# Editing a nanobody against a Thalassovita TetR-family regulator

A phenylalanine on a helix near the N terminus is the landmark of this site, presenting an aromatic ring on a surface otherwise rich in charged side chains. It belongs to the target, a TetR-family bacterial regulatory protein from Thalassovita. Every structure and binding outcome here is a computer prediction, not a measurement.

Target sequence: MPEDAAIQQILPRKEPVQERSRKRFERILEEATGLIDAQGVDAVAMKEIAAAAEISIASLYQYFPDKAAIIATLADRFYREGQTCVQSLFATVADAASFEAAMLEMVDSYYGCFLEMPGAFAIWQATQADRRLQLLDEEDCALHVQTVQAAMLRTHPDADSQWVAEAEVMAKLFVGAIAGAVRAAVALPEDEARDLLNLCKTRMLRPAIRASLAA

Starting nanobody: QVQLVESGGGSVQPGESLRLSCQASGRLFDRMTVAWYRQAPGKQRELVARILPDGIAIYGDSAWGRFTISRDNTRNTVYLQMTSLNVEDTAVYYCNGILLLPGRPGSAEEYWGRGTQVTVSS

The two are predicted to dock like this:
Amino acid sequence: MPEDAAIQQILPRKEPVQERSRKRFERILEEATGLIDAQGVDAVAMKEIAAAAEISIASLYQYFPDKAAIIATLADRFYREGQTCVQSLFATVADAASFEAAMLEMVDSYYGCFLEMPGAFAIWQATQADRRLQLLDEEDCALHVQTVQAAMLRTHPDADSQWVAEAEVMAKLFVGAIAGAVRAAVALPEDEARDLLNLCKTRMLRPAIRASLAA
Amino acid sequence: QVQLVESGGGSVQPGESLRLSCQASGRLFDRMTVAWYRQAPGKQRELVARILPDGIAIYGDSAWGRFTISRDNTRNTVYLQMTSLNVEDTAVYYCNGILLLPGRPGSAEEYWGRGTQVTVSS
Repeated sequence: MPEDAAIQQILPRKEPVQERSRKRFERILEEATGLIDAQGVDAVAMKEIAAAAEISIASLYQYFPDKAAIIATLADRFYREGQTCVQSLFATVADAASFEAAMLEMVDSYYGCFLEMPGAFAIWQATQADRRLQLLDEEDCALHVQTVQAAMLRTHPDADSQWVAEAEVMAKLFVGAIAGAVRAAVALPEDEARDLLNLCKTRMLRPAIRASLAA
Repeated sequence: QVQLVESGGGSVQPGESLRLSCQASGRLFDRMTVAWYRQAPGKQRELVARILPDGIAIYGDSAWGRFTISRDNTRNTVYLQMTSLNVEDTAVYYCNGILLLPGRPGSAEEYWGRGTQVTVSS
């Protein structure tokens, strides 16, 4: 009896304050994701997030000043993971064949991110509902364009300035087309989505890629 | 061209505070998303905090509750106030900036500073 109480008093092997705060921070994000995924961003209130995370509303506001801050944090994580994935796909691109392969794989990887990350599409939609947060999507798109453009240039190391300028425009078109196709696909049943993405790859992207790199 | 210069690093004891500054040279700072990253020896670079042009702050999971990011657009400066520092916070801290180019939709420039060392030791 006394030994049990003494053990707890002497060594409360609880996590440090920073570690406990980190776990609560992650719990808030996880519960918010689930609610947004189930109900959509407009239907989710800060009070519901606090209840799901098993904390007071006052405590939640100490972590996040509003719902936009929660959505920004979730969206930023999703975009950074996508940026890492795309950079890896293009890391070894050196010629037309490897560029084409990476571009087609980017379609599947981007779609896969929406399928594998619960709530990813709902978080993206939530970002679109706030003009301040749309910046995150714009930055993500621009970073993908940089990756694709750099890869195109590696396939043509002696390209003149006109080719380089056209490559920049084509990189924007490719990234935009992939983003649009994937976002259309996530709204469809999986079998229909895969058919749409297959046509995107074979009928739209592959011919355009080959035309751009043949010039 | 934008140049990012970090300052405010140094050696401190556990429990102490530091304020890092990232000053941007050049135009359009008020349109730039700025972030602090850190990299400890043998570890991957990780996000500490990011601040959007309009002041929305995003925190990495290691920073919440102890670190605050803020910006002063009149001084072209982003701050990272770090409190309750511990040995695990020892790292090189890097400033990162992303600028969407006006008039060139879908184009951005990304900038990195050289980094500033933060050392927490007893």

Numbering runs sequentially along each chain, not by an antibody scheme. In the starting model, the binder's CDR2 lies against target Asp76 and the helix around Leu135, while CDR3 reaches target Glu139, Gln146, Glu168 and Lys172. The landmark, target Phe25, meets Trp64 of the binder's framework. Each variant is built on the best design so far, called the current lead.

## Arg50→Glu/Pro105→Arg/Glu109→Tyr

Predicted affinity is lower for Arg50→Glu/Pro105→Arg/Glu109→Tyr than for the starting design. In CDR2, binder Arg50 forms a salt bridge with target Asp76, despite lying near target Arg80. In CDR3, the Pro105 backbone hydrogen-bonds to target Lys172, and Glu109 only grazes target Gln146.

The variant cannot be placed reliably, so its contacts are unknown. A glutamate facing Asp76 would plausibly turn attraction into repulsion, though the other edits may contribute.

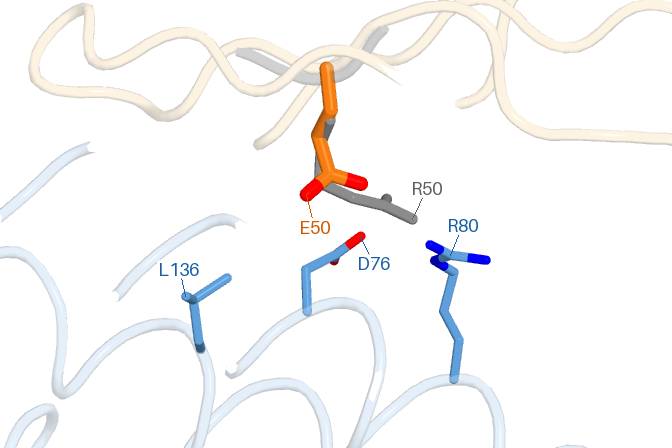
Arg50→Glu is overlaid on the earlier pose, with the old side chain gray, the new one orange, and target Asp76, Arg80 and Leu136 blue. Throughout, dashed lines are the polar contacts of just the one model drawn; the text goes by what most predictions agree on, which may be fewer bonds.

## Ile98→Phe/Leu100→Ser/Ser107→Val

The CDR3 combination Ile98→Phe/Leu100→Ser/Ser107→Val is computed to be unfavorable. Binder Ile98 rests against target Glu139, and binder Leu100 covers target Leu135, Glu138 and Glu139. Binder Ser107 hydrogen-bonds to target Glu168 and Lys172.

No dependable pose emerges. Serine offers less nonpolar surface than leucine, valine has no hydroxyl, and phenylalanine needs more room than isoleucine, so any of the edits could be responsible.

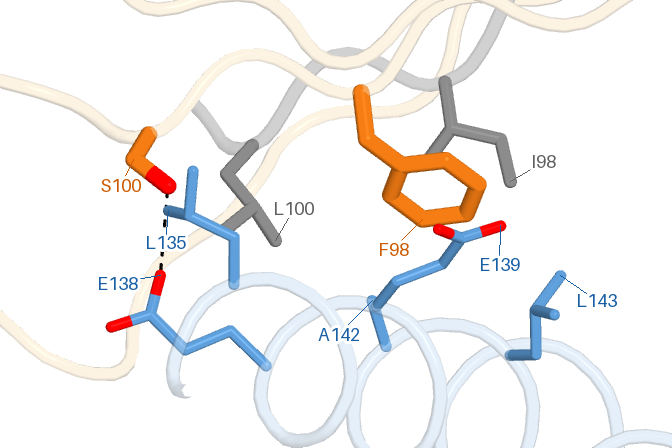
Leu100→Ser and Ile98→Phe are shown beside target Leu135, Glu138, Glu139, Ala142 and Leu143.

## Leu52→Val/Tyr59→Asp/Leu100→Val

By the score, Leu52→Val/Tyr59→Asp/Leu100→Val is inferior to the starting design. Both binder leucines lean on target Leu135, with Leu52 of CDR2 also reaching target Leu136. Binder Tyr59, also in CDR2, brushes target Phe25 and Thr73.

The variant's placement is uncertain. The shorter valines may fall short of the target helix, and aspartate would put a charge beside an aromatic ring.

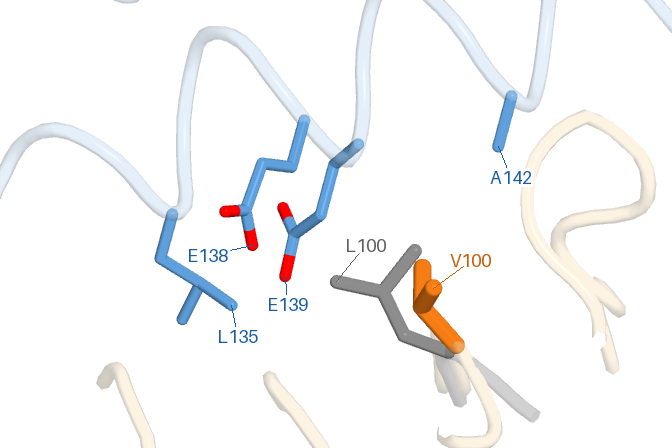
Leu100→Val is laid onto the earlier pose near target Leu135, Glu138, Glu139 and Ala142.

## Ser107→Glu

Ser107→Glu has higher predicted affinity and becomes the current lead. This CDR3 position trades serine's hydrogen bonds with target Glu168 and Lys172 for a salt bridge and packing against Lys172.

The new carboxylate sits close to target Glu168, and binder Arg104 loses its salt bridge to that residue. Since the edit stands alone, a reasonable inference is that pairing with the lysine outweighs these costs.

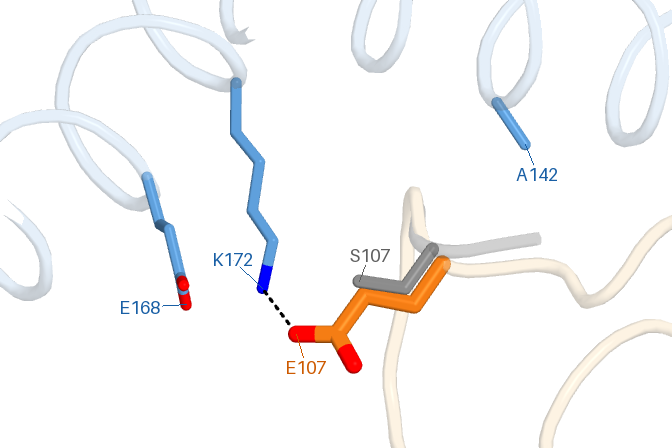
Ser107→Glu is shown with target Ala142, Glu168 and Lys172.

## Pro53→Gly/Gly106→Phe/Glu107→Ser

Against the current lead, Pro53→Gly/Gly106→Phe/Glu107→Ser is computed to be strongly unfavorable. Binder Pro53 in CDR2 sits against target Leu135, while binder Gly106 in CDR3 skims target Ala142 and Val145.

The model finds no convincing arrangement for the variant. Restoring serine removes the charge that pairs with target Lys172, and replacing proline with glycine may both loosen CDR2 and cost packing.

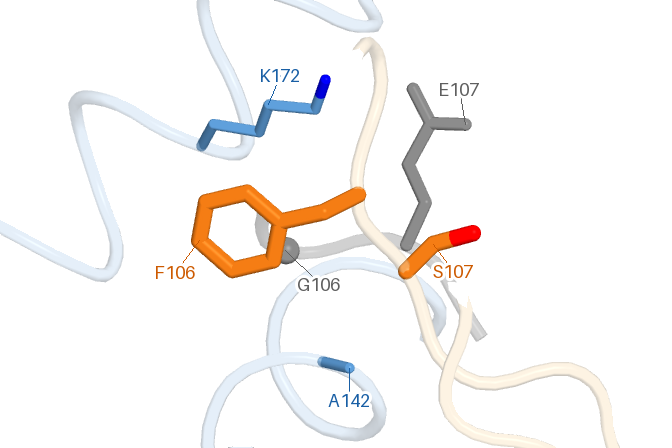
Gly106→Phe and Glu107→Ser are superimposed on the earlier pose beside target Ala142 and Lys172.

## Thr33→Val/Tyr59→Phe/Glu110→Arg

Thr33→Val/Tyr59→Phe/Glu110→Arg is far superior by the score, and all three edits join Glu107 in the current lead. Where tyrosine makes only glancing contact, binder Phe59 nestles against target Phe25, Phe64 and Pro65, and its backbone hydrogen-bonds to target Thr73. Losing the hydroxyl plausibly lets the ring settle into this nonpolar patch.

In CDR1, Val33 gives up threonine's hydrogen bond and packing with target Glu139 and only grazes target Leu135. In CDR3, Arg110 hydrogen-bonds to target Gln146, whereas glutamate merely brushes target Leu143.

Elsewhere, binder Ile56 gains packing with target Ala68, and binder Asn86 replaces Arg66 against target Gln18. Binder Ile58 and Trp64 lose their packing with target Thr73 and Tyr63, respectively. No single edit can be credited with the gain.

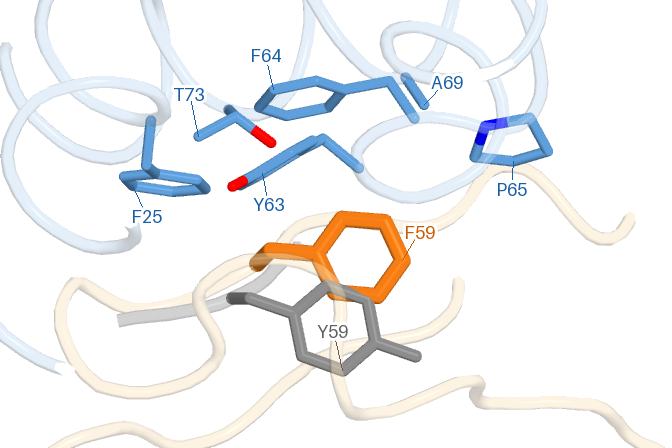
Tyr59→Phe is shown among target Phe25, Tyr63, Phe64, Pro65 and Thr73.

## Phe59→Tyr/Gly106→Phe/Glu107→Ser

With Phe59→Tyr/Gly106→Phe/Glu107→Ser, predicted affinity is lower. Binder Tyr59 keeps only a light touch on target Phe25, and Ser107 offers target Lys172 a hydrogen bond in place of the salt bridge. Binder Ile56 and Ile58 also lose some packing.

Binder Phe106 does fit against target Cys141, Val145 and Lys172, and binder Trp64 regains target Tyr63. These additions apparently fail to repay the losses, so new contacts alone are a poor guide to the outcome.

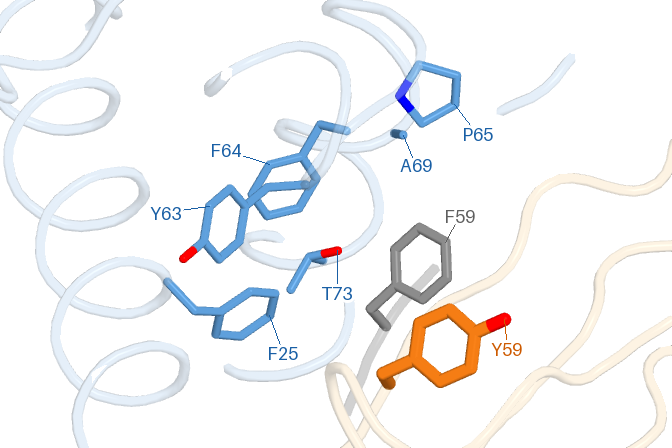
Phe59→Tyr is shown with target Phe25, Phe64, Pro65 and Thr73.

## Arg50→Tyr

On its own, Arg50→Tyr is computed to be highly unfavorable. In the current lead, binder Arg50 forms salt bridges with target Asp76 and Glu139, linking separate stretches of the target.

The variant has no trustworthy pose. A neutral ring would relieve the repulsion from target Arg80 but cannot form salt bridges, which suggests that pairing with the acids matters much more.

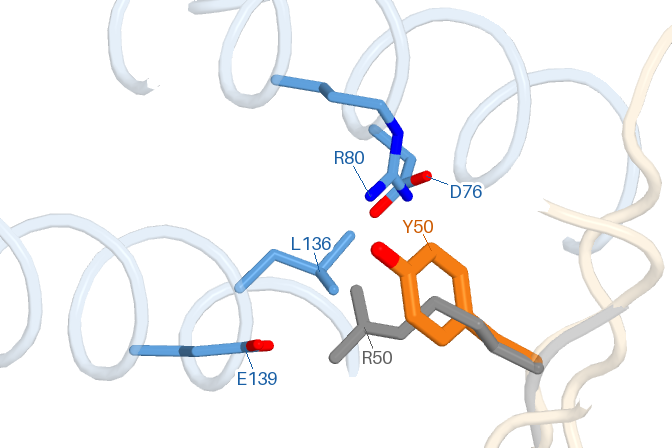
Arg50→Tyr is overlaid on the earlier pose near target Asp76, Arg80, Leu136 and Glu139.

## Arg50→Gly/Phe59→Gly/Gly106→Ala

Predicted affinity is much lower for Arg50→Gly/Phe59→Gly/Gly106→Ala. The glycines remove both the charge that meets target Asp76 and Glu139 and the ring that meets target Phe25, Phe64 and Pro65. Alanine adds a methyl where binder Gly106 hardly reaches the target.

The deleted side chains are the likelier cause, although the model gives no reliable complex to confirm it.

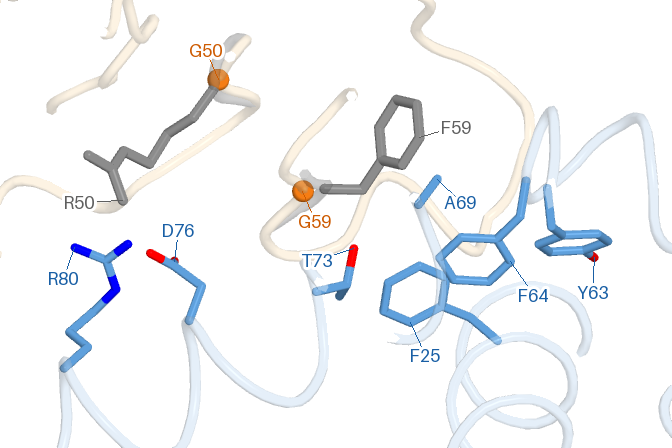
Phe59→Gly and Arg50→Gly are laid onto the earlier pose with target Phe25, Phe64, Thr73, Asp76 and Arg80.

## Ile56→Leu/Ala57→Thr/Phe59→Tyr

The CDR2 variant Ile56→Leu/Ala57→Thr/Phe59→Tyr is far inferior by the score. Binder Ile56 contacts target Ala68, Arg132 and Leu133, whereas leucine shifts to target Ala69 and Ala72. Binder Thr57 holds no steady contact where alanine had faint ones, and Tyr59 again just grazes target Phe25.

Binder Leu52 and Trp64 gain some packing, while Asn86 loses its packing with target Gln18. Leucine branches farther from the backbone than isoleucine, which may explain the shift, but its effect cannot be separated from the other edits.

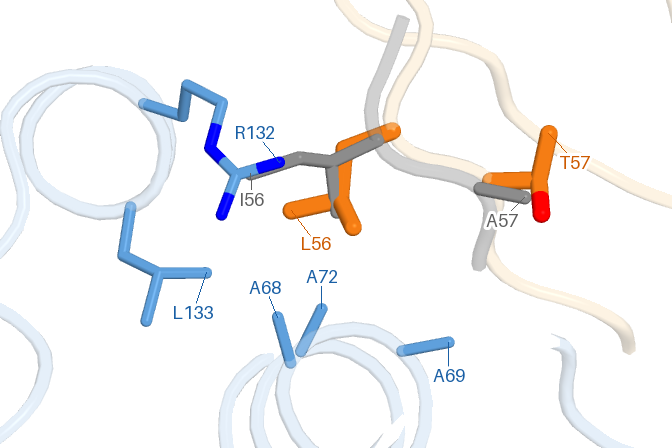
Ile56→Leu and Ala57→Thr are shown beside target Ala68, Ala69, Ala72, Arg132 and Leu133.

## Ile58→Lys

Ile58→Lys gives far lower predicted affinity. This CDR2 isoleucine lies against target Ala72, Asp76 and Leu136, and the lysine variant cannot be positioned with confidence.

A lysine near Asp76 might look attractive, but that acid already pairs with binder Arg50. The position probably needs compact nonpolar bulk, and burying a charge there would be costly.

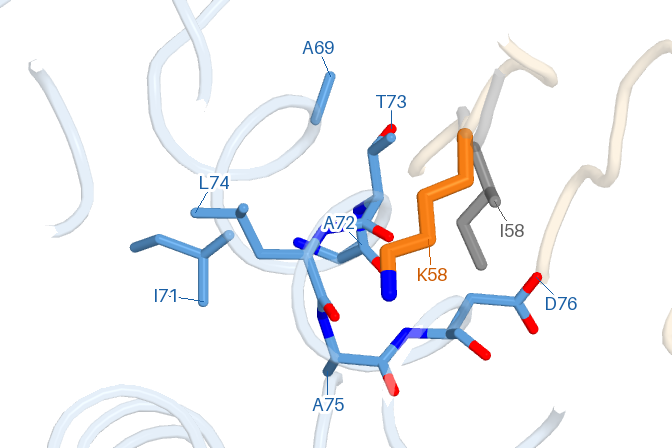
Ile58→Lys is superimposed on the earlier pose along target Ala69, Ala72, Thr73 and Asp76.

## Phe59→Tyr/Ile98→Asn/Leu100→Glu

Together, Phe59→Tyr/Ile98→Asn/Leu100→Glu are computed to be very unfavorable. Binder Ile98 and Leu100 provide nonpolar cover for the target helix bearing Leu135, Glu138 and Glu139.

Without a dependable pose, the explanation is tentative. Asparagine would reduce that cover, glutamate would face acidic neighbors, and tyrosine would return a hydroxyl to the patch around target Phe25.

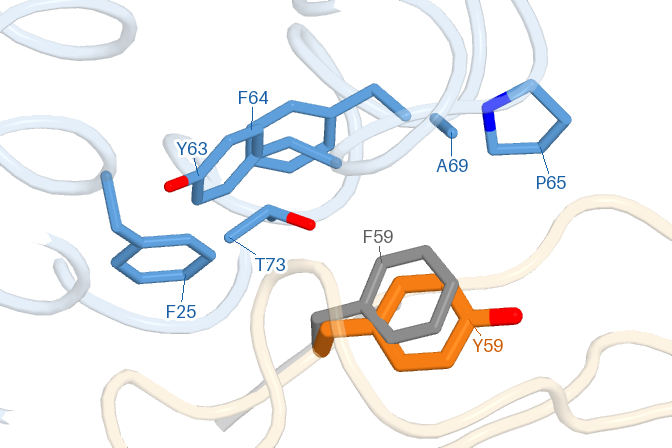
Phe59→Tyr is overlaid on the earlier pose among target Phe25, Tyr63, Phe64 and Pro65.

## Arg110→Gln

Arg110→Gln leaves predicted affinity about the same, and the current lead keeps arginine. The hydrogen bond to target Gln146 disappears, and glutamine finds no lasting partner.

That bond therefore seems to be worth little. The earlier three-edit gain more likely comes from Phe59, Val33 or removal of the Glu110 charge than from arginine itself.

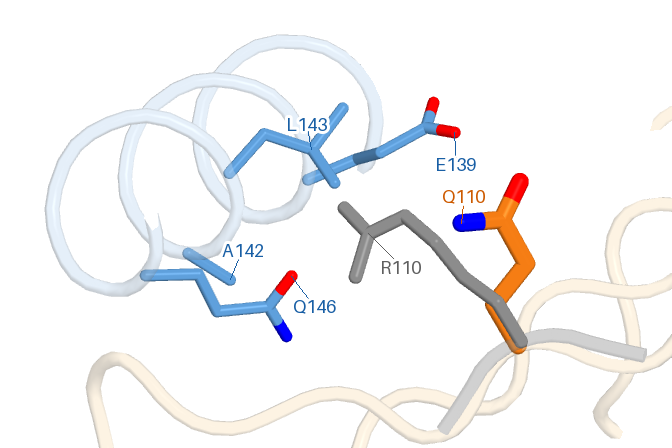
Arg110→Gln is shown with target Glu139, Ala142, Leu143 and Gln146.

## Phe59→Tyr/Glu107→Ser/Arg110→Gln

Phe59→Tyr/Glu107→Ser/Arg110→Gln is inferior to the current lead by the score. Binder Tyr59 only skims target Phe25 and Thr73, Ser107 hydrogen-bonds to target Lys172 without a salt bridge, and Gln110 brushes target Leu143 and Gln146. Packing shifts elsewhere too, with binder Ile56 losing target Ala68 and Leu133.

Because Arg110→Gln alone changes little, the reversions at 59 and 107 are the probable cause.

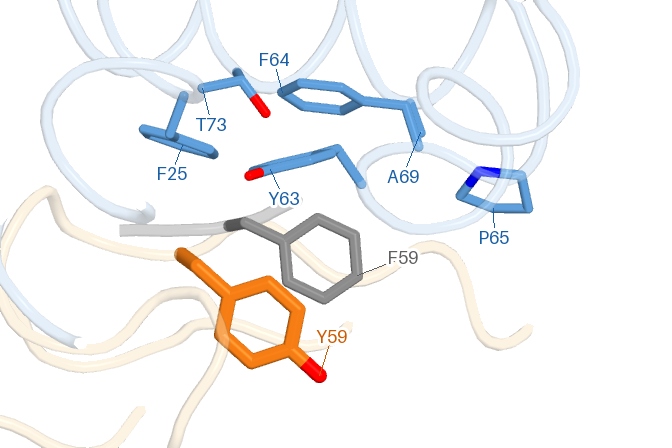
Phe59→Tyr is shown beside target Phe25, Phe64, Pro65, Ala69 and Thr73.

## Leu100→Phe

By the score, Leu100→Phe is roughly level with the current lead, so leucine stays. The ring covers the same target residues, Leu135, Glu138 and Glu139.

This position appears to accept a larger hydrophobic side chain without benefiting from it. That fits the losses with serine, valine and glutamate here, although each of those comes with other edits.

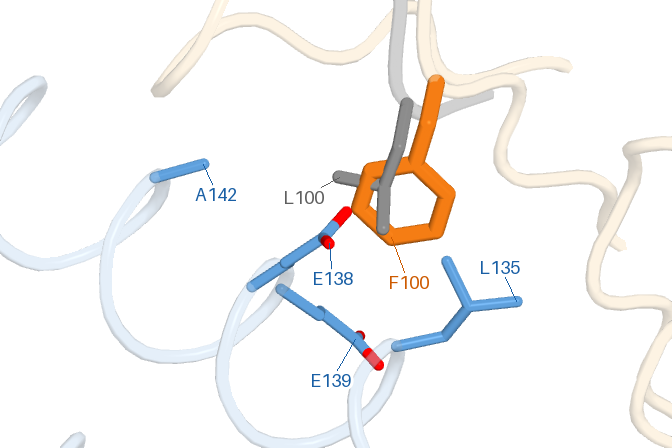
Leu100→Phe is shown against target Leu135, Glu138, Glu139 and Ala142.

## Arg50→His

For Arg50→His, predicted affinity is far lower, and no reliable pose is found. Histidine is shorter than arginine and mostly uncharged at neutral pH, so it probably cannot bridge target Asp76 and Glu139. A need for both reach and positive charge would also account for the glutamate, tyrosine and glycine variants.

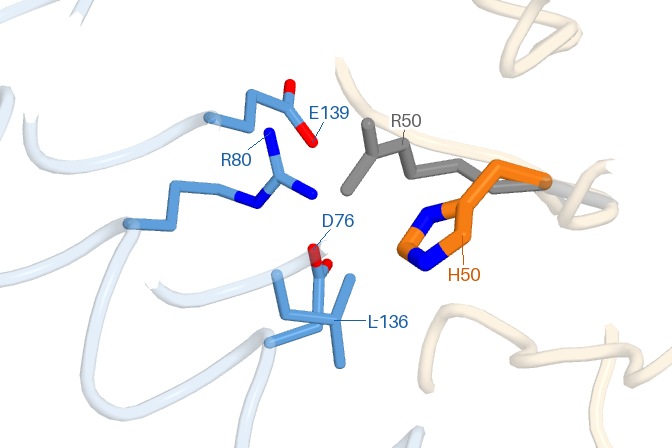
Arg50→His is laid onto the earlier pose near target Asp76, Arg80, Leu136 and Glu139.

## The final design: Thr33→Val/Tyr59→Phe/Ser107→Glu/Glu110→Arg

The best design overall carries Thr33→Val/Tyr59→Phe/Ser107→Glu/Glu110→Arg. Its predicted affinity is far higher than that of the starting nanobody, and its interface is modelled with confidence.

Final sequence: QVQLVESGGGSVQPGESLRLSCQASGRLFDRMVVAWYRQAPGKQRELVARILPDGIAIFGDSAWGRFTISRDNTRNTVYLQMTSLNVEDTAVYYCNGILLLPGRPGEAERYWGRGTQVTVSS

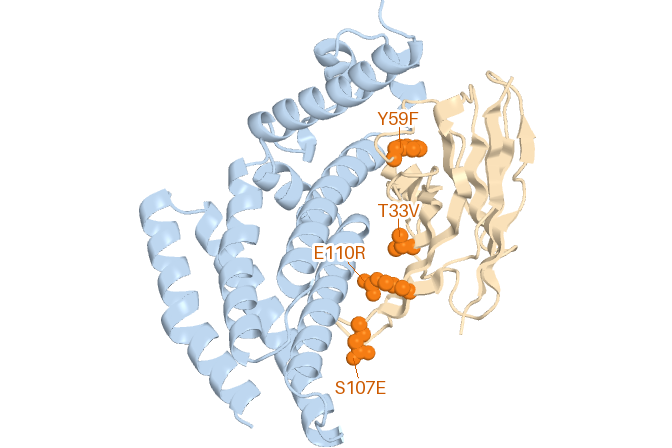
The whole final complex is shown with the target pale blue, the binder pale orange, and side chains that differ from the start as orange spheres.

## What this target wants from a binder

The predictions favor an interface built around CDR2. Single edits most clearly support arginine at binder position 50, between target Asp76 and Glu139, and nonpolar isoleucine at 58, against target Ala72 and Leu136. Phenylalanine at 59 appears to suit target Phe25, Phe64 and Pro65, and isoleucine at 56 to suit target Ala68, Arg132 and Leu133, though both conclusions rest on combined edits.

In CDR3, the predictions favor glutamate at 107 to pair with target Lys172. They also lean toward hydrophobic side chains at 98 and 100, with leucine and phenylalanine about equal at 100. Position 110 accepts either arginine or glutamine.

The modelled results argue against replacing Arg50 or putting lysine at 58. Less directly, they argue against tyrosine, aspartate or glycine at 59, and against small or polar side chains at 100, facing target Leu135, Glu138 and Glu139.